Recognition of a Eubacteriales cupin by a helical minibinder

A lysine stands at the start of a short strand in this cupin from Eubacteriales, flanked by a stretch of loop and by nonpolar side chains. A 93-residue minibinder lies against it. All structures and effects described here are what a structure prediction model expects, and real binding may differ.

Target sequence: MEVKITDLKDTYVSGVKAIFPESYETVKEDYLEWTAFKLTSRLNTTEVTAGLLQGWHHTPTFKVVETHEDNEIFCFLEGTALMIFIDMDENGPVMDTAQIVRIPAGVTLEIEKGKGHFVAVAEDTTYKAIVVSPVQAAPKVMLPEIIAGI

Starting binder: SPDEAYLRALIKIYKQSKRYLRNLQQKLQAAEEAAAEEGGDSEESQERREWLRMQIELNQEDLAEQLQQIQRAAERVNASGGNADDILAEIFQ

Predicted structure:
């Protein structure tokens, strides 16, 4: 199954909030620059963890997705990421909702609970992101067929 | 300590993943019982049972990886002067 890769800035993805820093004002002083994203995220637990995710380039094919019972935040720091999103229902992945989006550095995402997603592929060489998440499982779901980004 | 907090987080994740696997196993058992009824073993039922078996296998592999992570985190707790055995007992709660 083939899915066209689209730019996140031009793509609506249900259940994913995308923050592009250039859409907000930056306060500049001699000692700092600060851009308030005005993002409010609701995490339903006080137990939160964070990690540094680094991904590398490979052919953008996806065989497995993950889901979470709570929301999760990704702060993309460097590189360009190609990331799959797919709706999930009681019977598994809703294959015709699959999207693969190009995410530039500087973007912050909130992925809503229950949204299918997986580790992004680097478009060029590598990308890095900080992931902030409640302490929660990420069950894996095998897709009925491989989804390839084109 | 940070090592102890991390080990507890991994255990919590493991418990949630184990519950998810148990739910998959229950769904497969129900599908197998339905297929054993007269006229219940359709092609659609066979495809669903095979899909569930693949999900179970995938998540069993994931649990095995999580146990390895828990073992390494427990070693770090002990190396830091903590008592990992007290924390590991939480797996059974």
């Amino acid at each position: 199954m083939e899915v066209k890769i689209t730019d996140l800035k031009d793509t609506y993805v249900s259940g994913v909030k995308a923050i592009f820093p250039e859409s907000y004002e930056t306060v500049k002083e001699d000692y700092l620059e600060w851009t308030a994203f005005k993002l409010t995220s609701r995490l339903n637990t006080t137990e939160v963890t964070a990690g540094l995710l680094q991904g590398w380039h490979h052919t953008p094919t996806f065989k497995v997705v993950e889901t979470h019972e709570d929301n999760e935040i990704f702060c993309f720091l460097e590189g360009t990421a190609l990331m799959i999103f797919i709706d999930m229902d009681e019977n598994g992945p809703v294959m015709d909702t699959a999207q693969i989006v190009r995410i530039p550095a500087g973007v912050t995402l909130e992925i809503e609970k229950g949204k299918g997603h997986f580790v992004a592929v680097a478009e060029d060489t590598t990308y890095k992101a900080i992931v902030v998440s409640p302490v929660q499982a990420a069950p894996k779901v095998m897709l009925p067929e491989i989804i390839a980004g084109i | 300590s940070p090592d102890e907090a991390y080990l507890r987080a991994l255990i919590k994740i493991y418990k949630q993943s184990k519950r998810y696997l148990r739910n998959l196993q229950q769904k497969l058992q129900a599908a197998e019982e339905a297929a054993a009824e007269e006229g219940g073993d359709s092609e659609e039922s066979q495809e669903r049972r095979e899909w569930l078996r693949m999900q179970i296998e995938l998540n069993q592999e994931d649990l095995a990886e999580q146990l390895q992570q828990i073992q390494r985190a427990a070693e770090r707790v002990n190396a830091s002067g903590g008592n990992a055995d007290d924390i590991l007992a939480e797996i059974f709660q």

The binder's first helix follows the target loop from V135 to P139, while its second meets the target strand of K140, V141 and M142. Every swap is in the binder, and each mutant is made from and compared with the incumbent, the best design so far.

1. K12W+W51F+N59F. K12 forms a salt bridge with target E47 and touches V135. W51 rests on target G92 and V141, and W51 and N59 hydrogen-bond to the backbone of M142 and K140, respectively. The mutant comes out far behind in the prediction, with no reliable binding arrangement. Losing these polar links may be responsible, but the swaps cannot be judged separately.

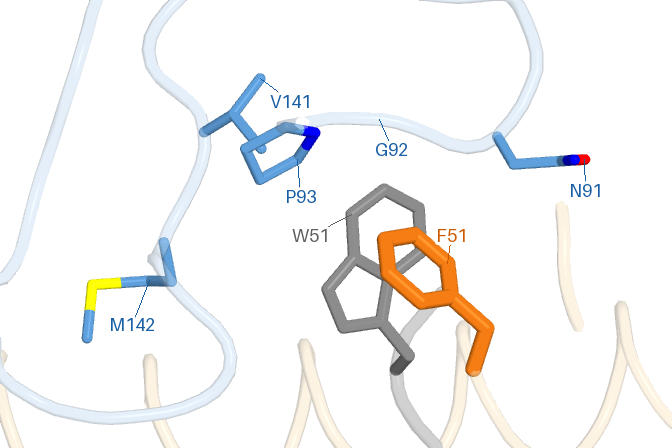
W51F near target G92, V141 and M142, with the old side chain gray, the new one orange and target residues blue. These views use one predicted model apiece and draw its polar contacts as dashes; the text follows the consensus of the predictions, so the two can differ.

2. A9F+Q55F+N59Y. A9 touches target V135, while Q55 and N59 hydrogen-bond to the backbone of target M142 and K140. The combination is computed to be highly unfavorable, and its placement is uncertain. Bulky rings probably make poor substitutes for amides that pair with a strand's backbone.

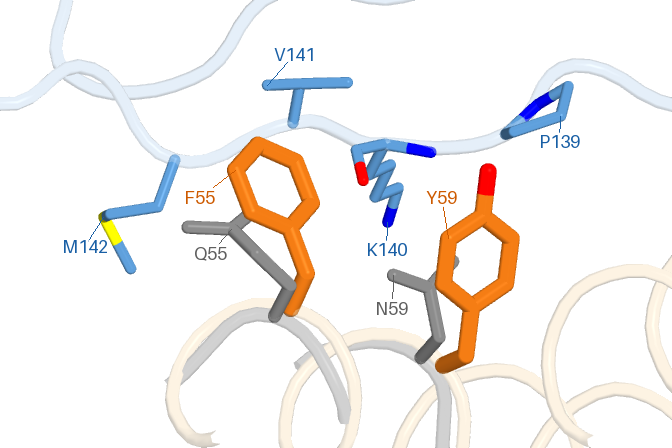
Q55F+N59Y, laid onto the earlier design's pose, beside target K140, V141 and M142.

3. L21I+E47K. Neither binder residue has a lasting contact with the target. The pair is predicted to be beneficial and becomes the incumbent. The new side chains also stay clear, although N59 now packs against target K140 and Q16 loses its packing on A137. These contacts offer no clear explanation.

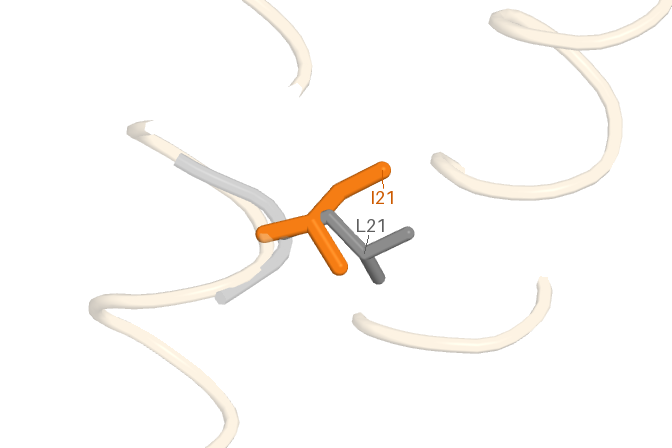
L21I, with no target residue close enough to draw.

4. Q55T+L58I. Q55 touches target V141 and bonds to the M142 backbone, while L58 lies against target V64, K140, V141 and M142. The swaps are predicted to be neutral and are not kept. T55 preserves the hydrogen bond and I58 still meets K140 and M142, suggesting that β-branched residues can do the essential work.

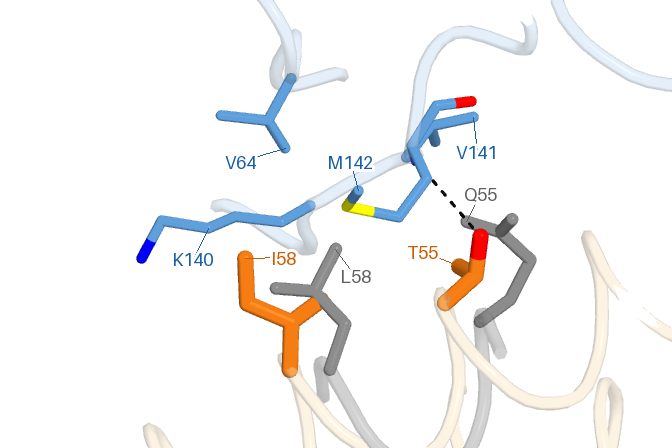
Q55T+L58I beside target V64, K140, V141 and M142.

5. W51L+Q55T+L58I. The same pair is joined by a swap of W51, which now lies against target N91, G92, P93 and V141. This mutant comes out ahead in the prediction and is carried forward. L51 settles on target M142 and P144, and binder Y20 gains a hydrogen bond to the K140 backbone. Comparison with mutant 4 credits W51L in this background, probably because leucine fits the nonpolar patch formed by methionine and proline.

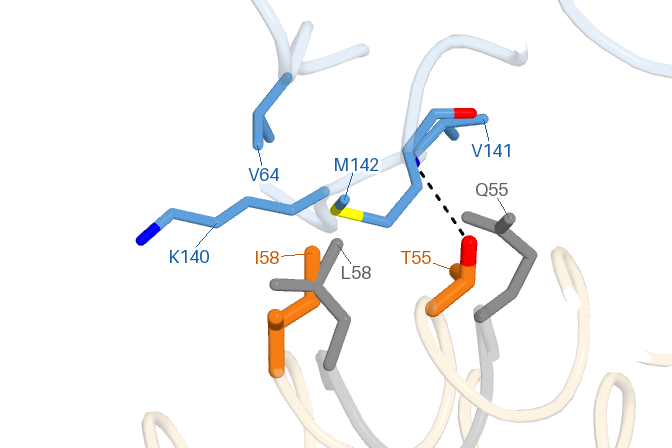
Q55T+L58I beside target V64, K140, V141 and M142.

6. R48Y+I58V. R48 grazes target N91, and I58 packs against target V64, K140 and M142. The prediction shows essentially no change, so the incumbent stays. Y48 finds no stable partner, V58 gives up V64, and T55 gains packing on M142. Reaching V64 appears optional.

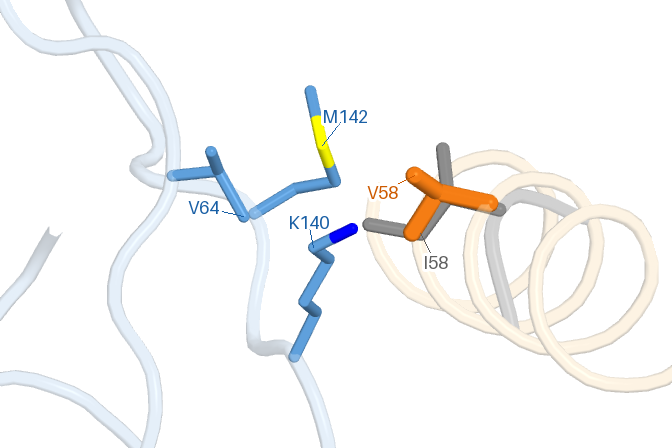
I58V near target V64, K140 and M142.

7. A9Y+L51F+M54E. A9 touches target V135, L51 covers M142 and P144, and M54 also rests on M142. Together the swaps are predicted to be strongly deleterious. Y9 retains its contact, but F51 lies on target P93 and V141, and E54 scarcely reaches M142. Stripping nonpolar cover from the methionine and placing a charge nearby is a plausible cause.

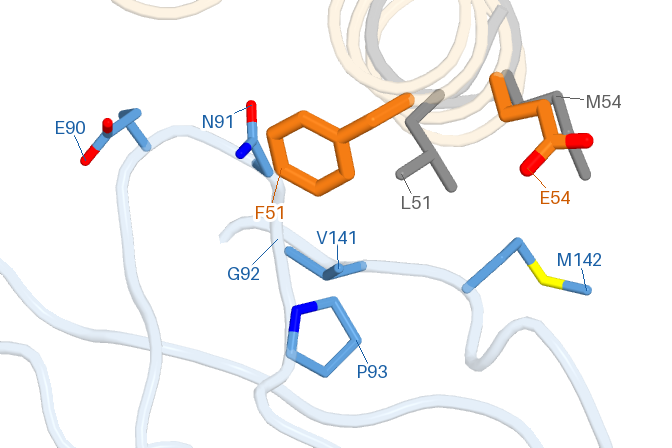
L51F+M54E, with the old binder laid onto the new pose, near target P93, V141 and M142.

8. Y20W+R48T+L51M. Y20 packs on target P139 and bonds to the K140 backbone, R48 brushes N91, and L51 spans M142 and P144. The result is computed to be unfavorable. W20 keeps P139 without the hydrogen bond, T48 makes no lasting contact, and M51 holds only P144. Poorer fit at either 20 or 51 could contribute.

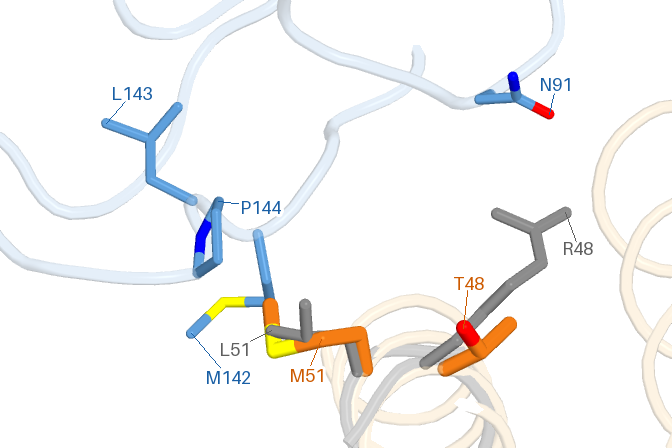
R48T+L51M near target N91, M142 and P144.

9. L51Q+I58A+D62E. L51 and I58 flank target M142, and D62 packs against K140 and forms a salt bridge with it. The mutant falls behind in the prediction. E62 keeps the bridge and Q51 bonds to the M142 backbone, but A58 hardly reaches M142. The added hydrogen bond seems not to repay the lost packing.

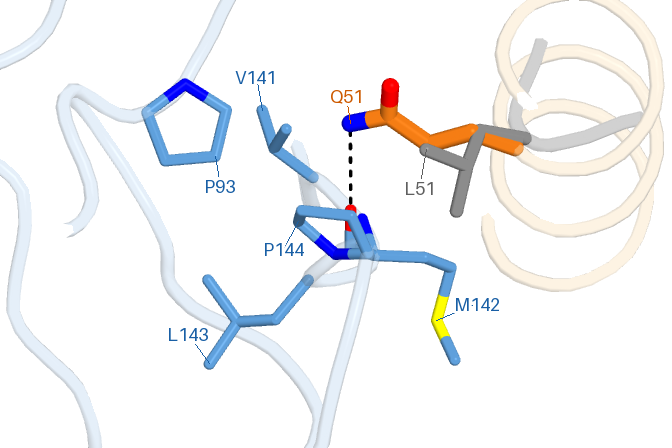
L51Q beside target V141, M142 and P144.

10. Q16Y+S17L+I58V. Q16 touches target A137 and bonds to its backbone, S17 skims A137, and I58 meets V64, K140 and M142. The set is computed to be favorable and becomes the incumbent. Y16 hydrogen-bonds to target E69 and packs on E69, A137 and P139, L17 brushes P139, and V58 keeps K140 and M142. Binder Y6 picks up target V135 as K12 releases both V135 and target E47. Broader coverage of the loop may explain the gain, though no swap is isolated.

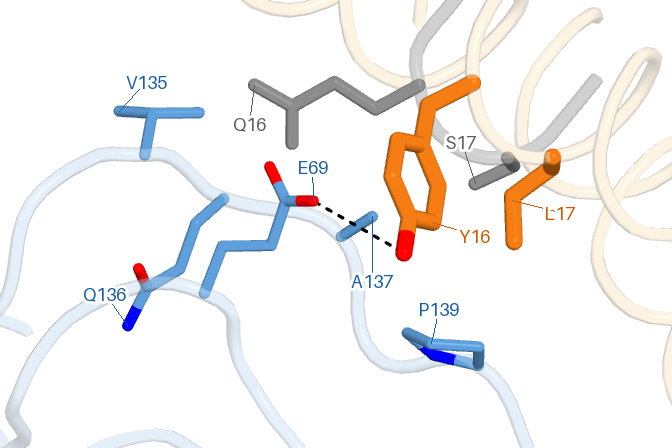
Q16Y+S17L near target E69, A137 and P139.

11. L10M+L51G+D62A. L10 grazes target V135, L51 covers M142 and P144, and D62 pairs with K140. A large deleterious effect is predicted. M10 remains marginal, G51 loses contact, and A62 cannot form the salt bridge. Nonpolar cover and charge pairing vanish together, and glycine may also loosen the helix.

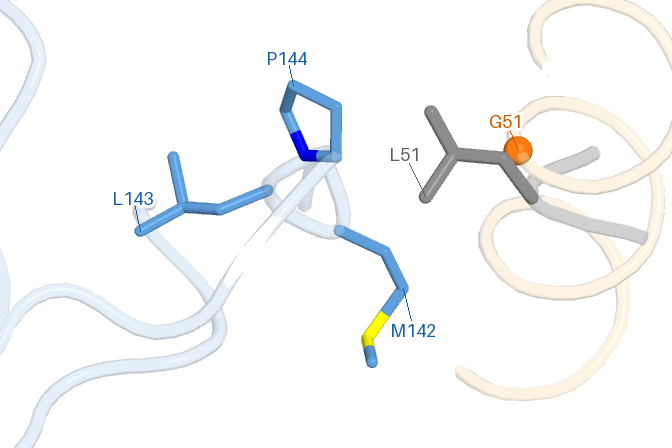
L51G near target M142, L143 and P144.

12. Y16L+L17R+V58I. Y16 engages target E69, A137 and P139, L17 skims P139, and V58 touches K140 and M142. In the prediction this mutant comes out far behind. L16 packs only on target Q136, R17 bonds to the A138 backbone, and I58 regains V64. Binder K12 recovers its salt bridge, but I13 loses target A137 and L51 loses M142. The first-helix swaps may disturb the seating of both helices.

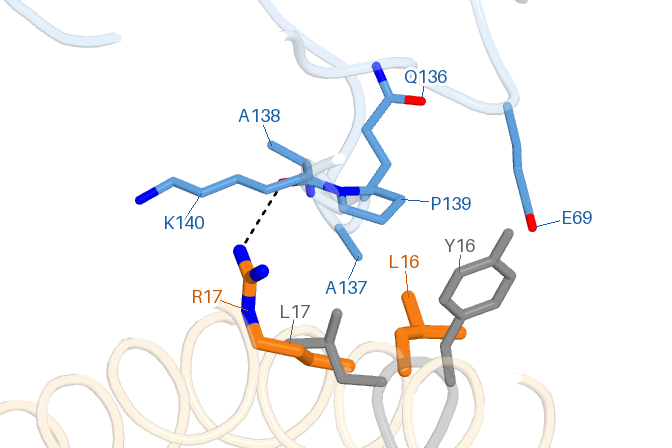
Y16L+L17R near target E69, Q136, A138 and P139.

13. Y16Q+Y20F. Both tyrosines pack on target P139, with Y16 bonding to E69 and Y20 to the K140 backbone. The net effect is predicted to be neutral, and the incumbent remains. Q16 touches target Q136 and bonds to the A137 backbone, while F20 and L17 pack on P139. Neither hydroxyl seems indispensable, perhaps because these contacts compensate.

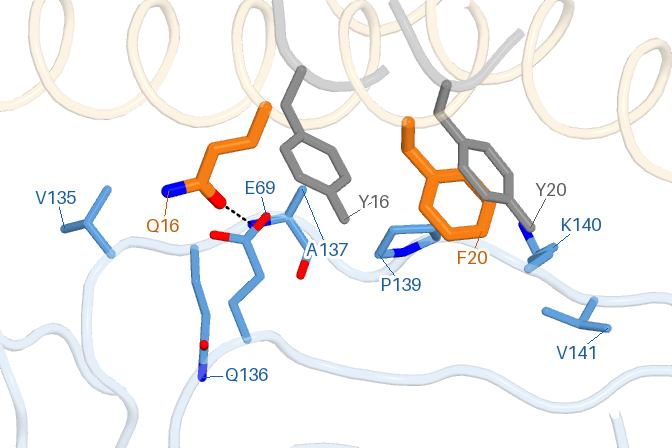
Y16Q+Y20F beside target E69, A137, P139 and K140.

14. L51I+N59P. L51 rests on target M142 and P144, and N59 packs against K140 and bonds to its backbone. This pair is computed to be severely unfavorable, leaving no dependable model of the complex. Proline is the likelier cause, since it removes the side-chain amide and disrupts helices, but L51I is not tested alone.

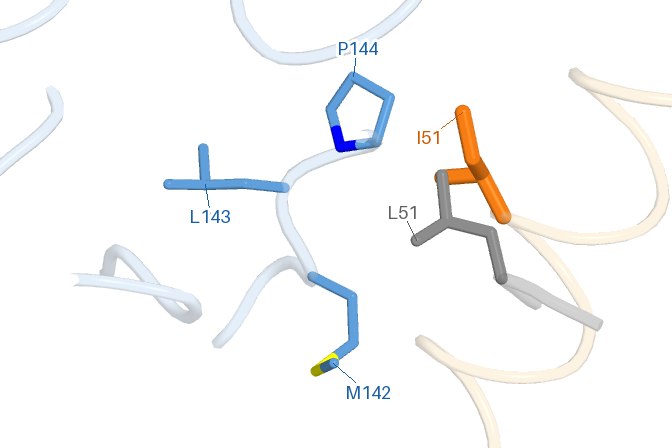
L51I near target M142, L143 and P144.

15. Y6S+L10Y+Y16N. Y6 packs on target V135, L10 grazes it, and Y16 spans E69, A137 and P139. The mutant comes out behind in the prediction. S6 and Y10 make no lasting contact and N16 only brushes A137, although K12 returns to V135. Thinner coverage of the loop is the probable cost, with asparagine apparently too short to act as glutamine does.

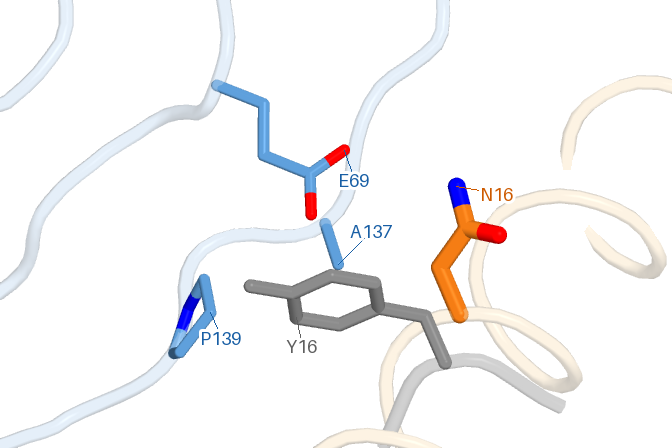
Y16N near target E69, A137 and P139.

16. D41N+V58I+E90L. Binder D41 and E90 have no stable target contact, while V58 touches target K140 and M142. The swaps are predicted to be neutral and are not retained. N41 and L90 stay clear, I58 reaches V64, and T55 loses its packing on M142. Valine and isoleucine again look interchangeable at 58.

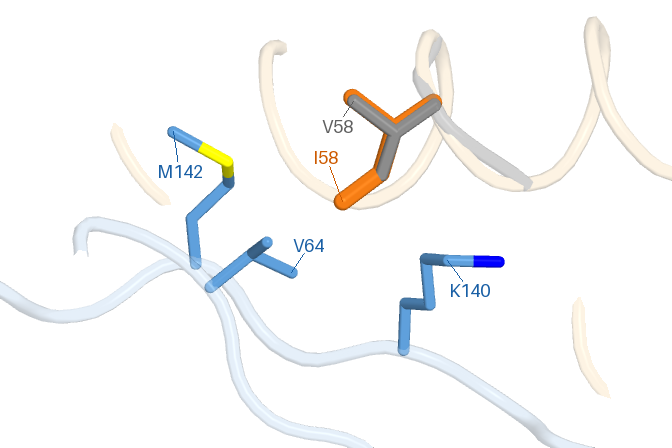
V58I beside target V64, K140 and M142.

The best design overall is mutant 10, which carries Q16Y+S17L+L21I+E47K+W51L+Q55T+L58V. It comes out far ahead of the starting binder in the prediction, with a confidently modelled interface.

Final binder: SPDEAYLRALIKIYKYLKRYIRNLQQKLQAAEEAAAEEGGDSEESQKRRELLRMTIEVNQEDLAEQLQQIQRAAERVNASGGNADDILAEIFQ

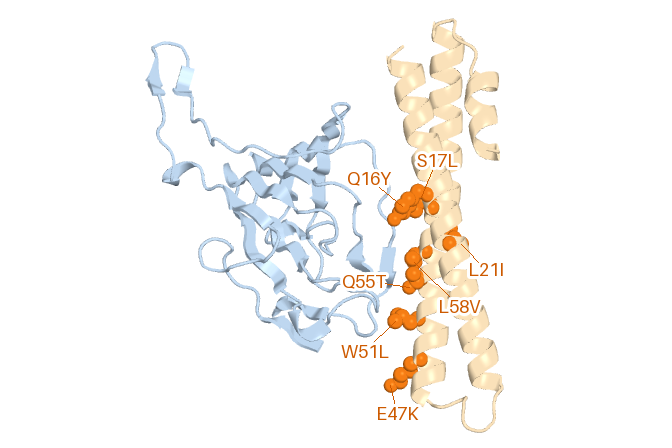
The final complex, with the target pale blue, the binder pale orange and side chains that differ from the start as orange spheres.

The predictions favor a binder that covers target M142 with aliphatic side chains while hydrogen-bonding to the strand's backbone. On the second helix, this means leucine at 51, reaching target P144, methionine at 54, and valine or isoleucine at 58. Threonine or glutamine at 55 and asparagine at 59 supply the backbone bonds, and an acidic residue at 62 pairs with target K140.

On the first helix, the predictions favor close packing along the target loop, with Y6, A9 and I13 around V135 and an aromatic ring at 20 on P139. Tyrosine at 16 reaches target E69, though glutamine serves comparably alongside F20. The changes to avoid, all seen in combinations, are aromatics at 55 or 59, proline at 59, loss of nonpolar packing at 51, 54 or 58, removal of the charge at 62, and leucine or asparagine at 16.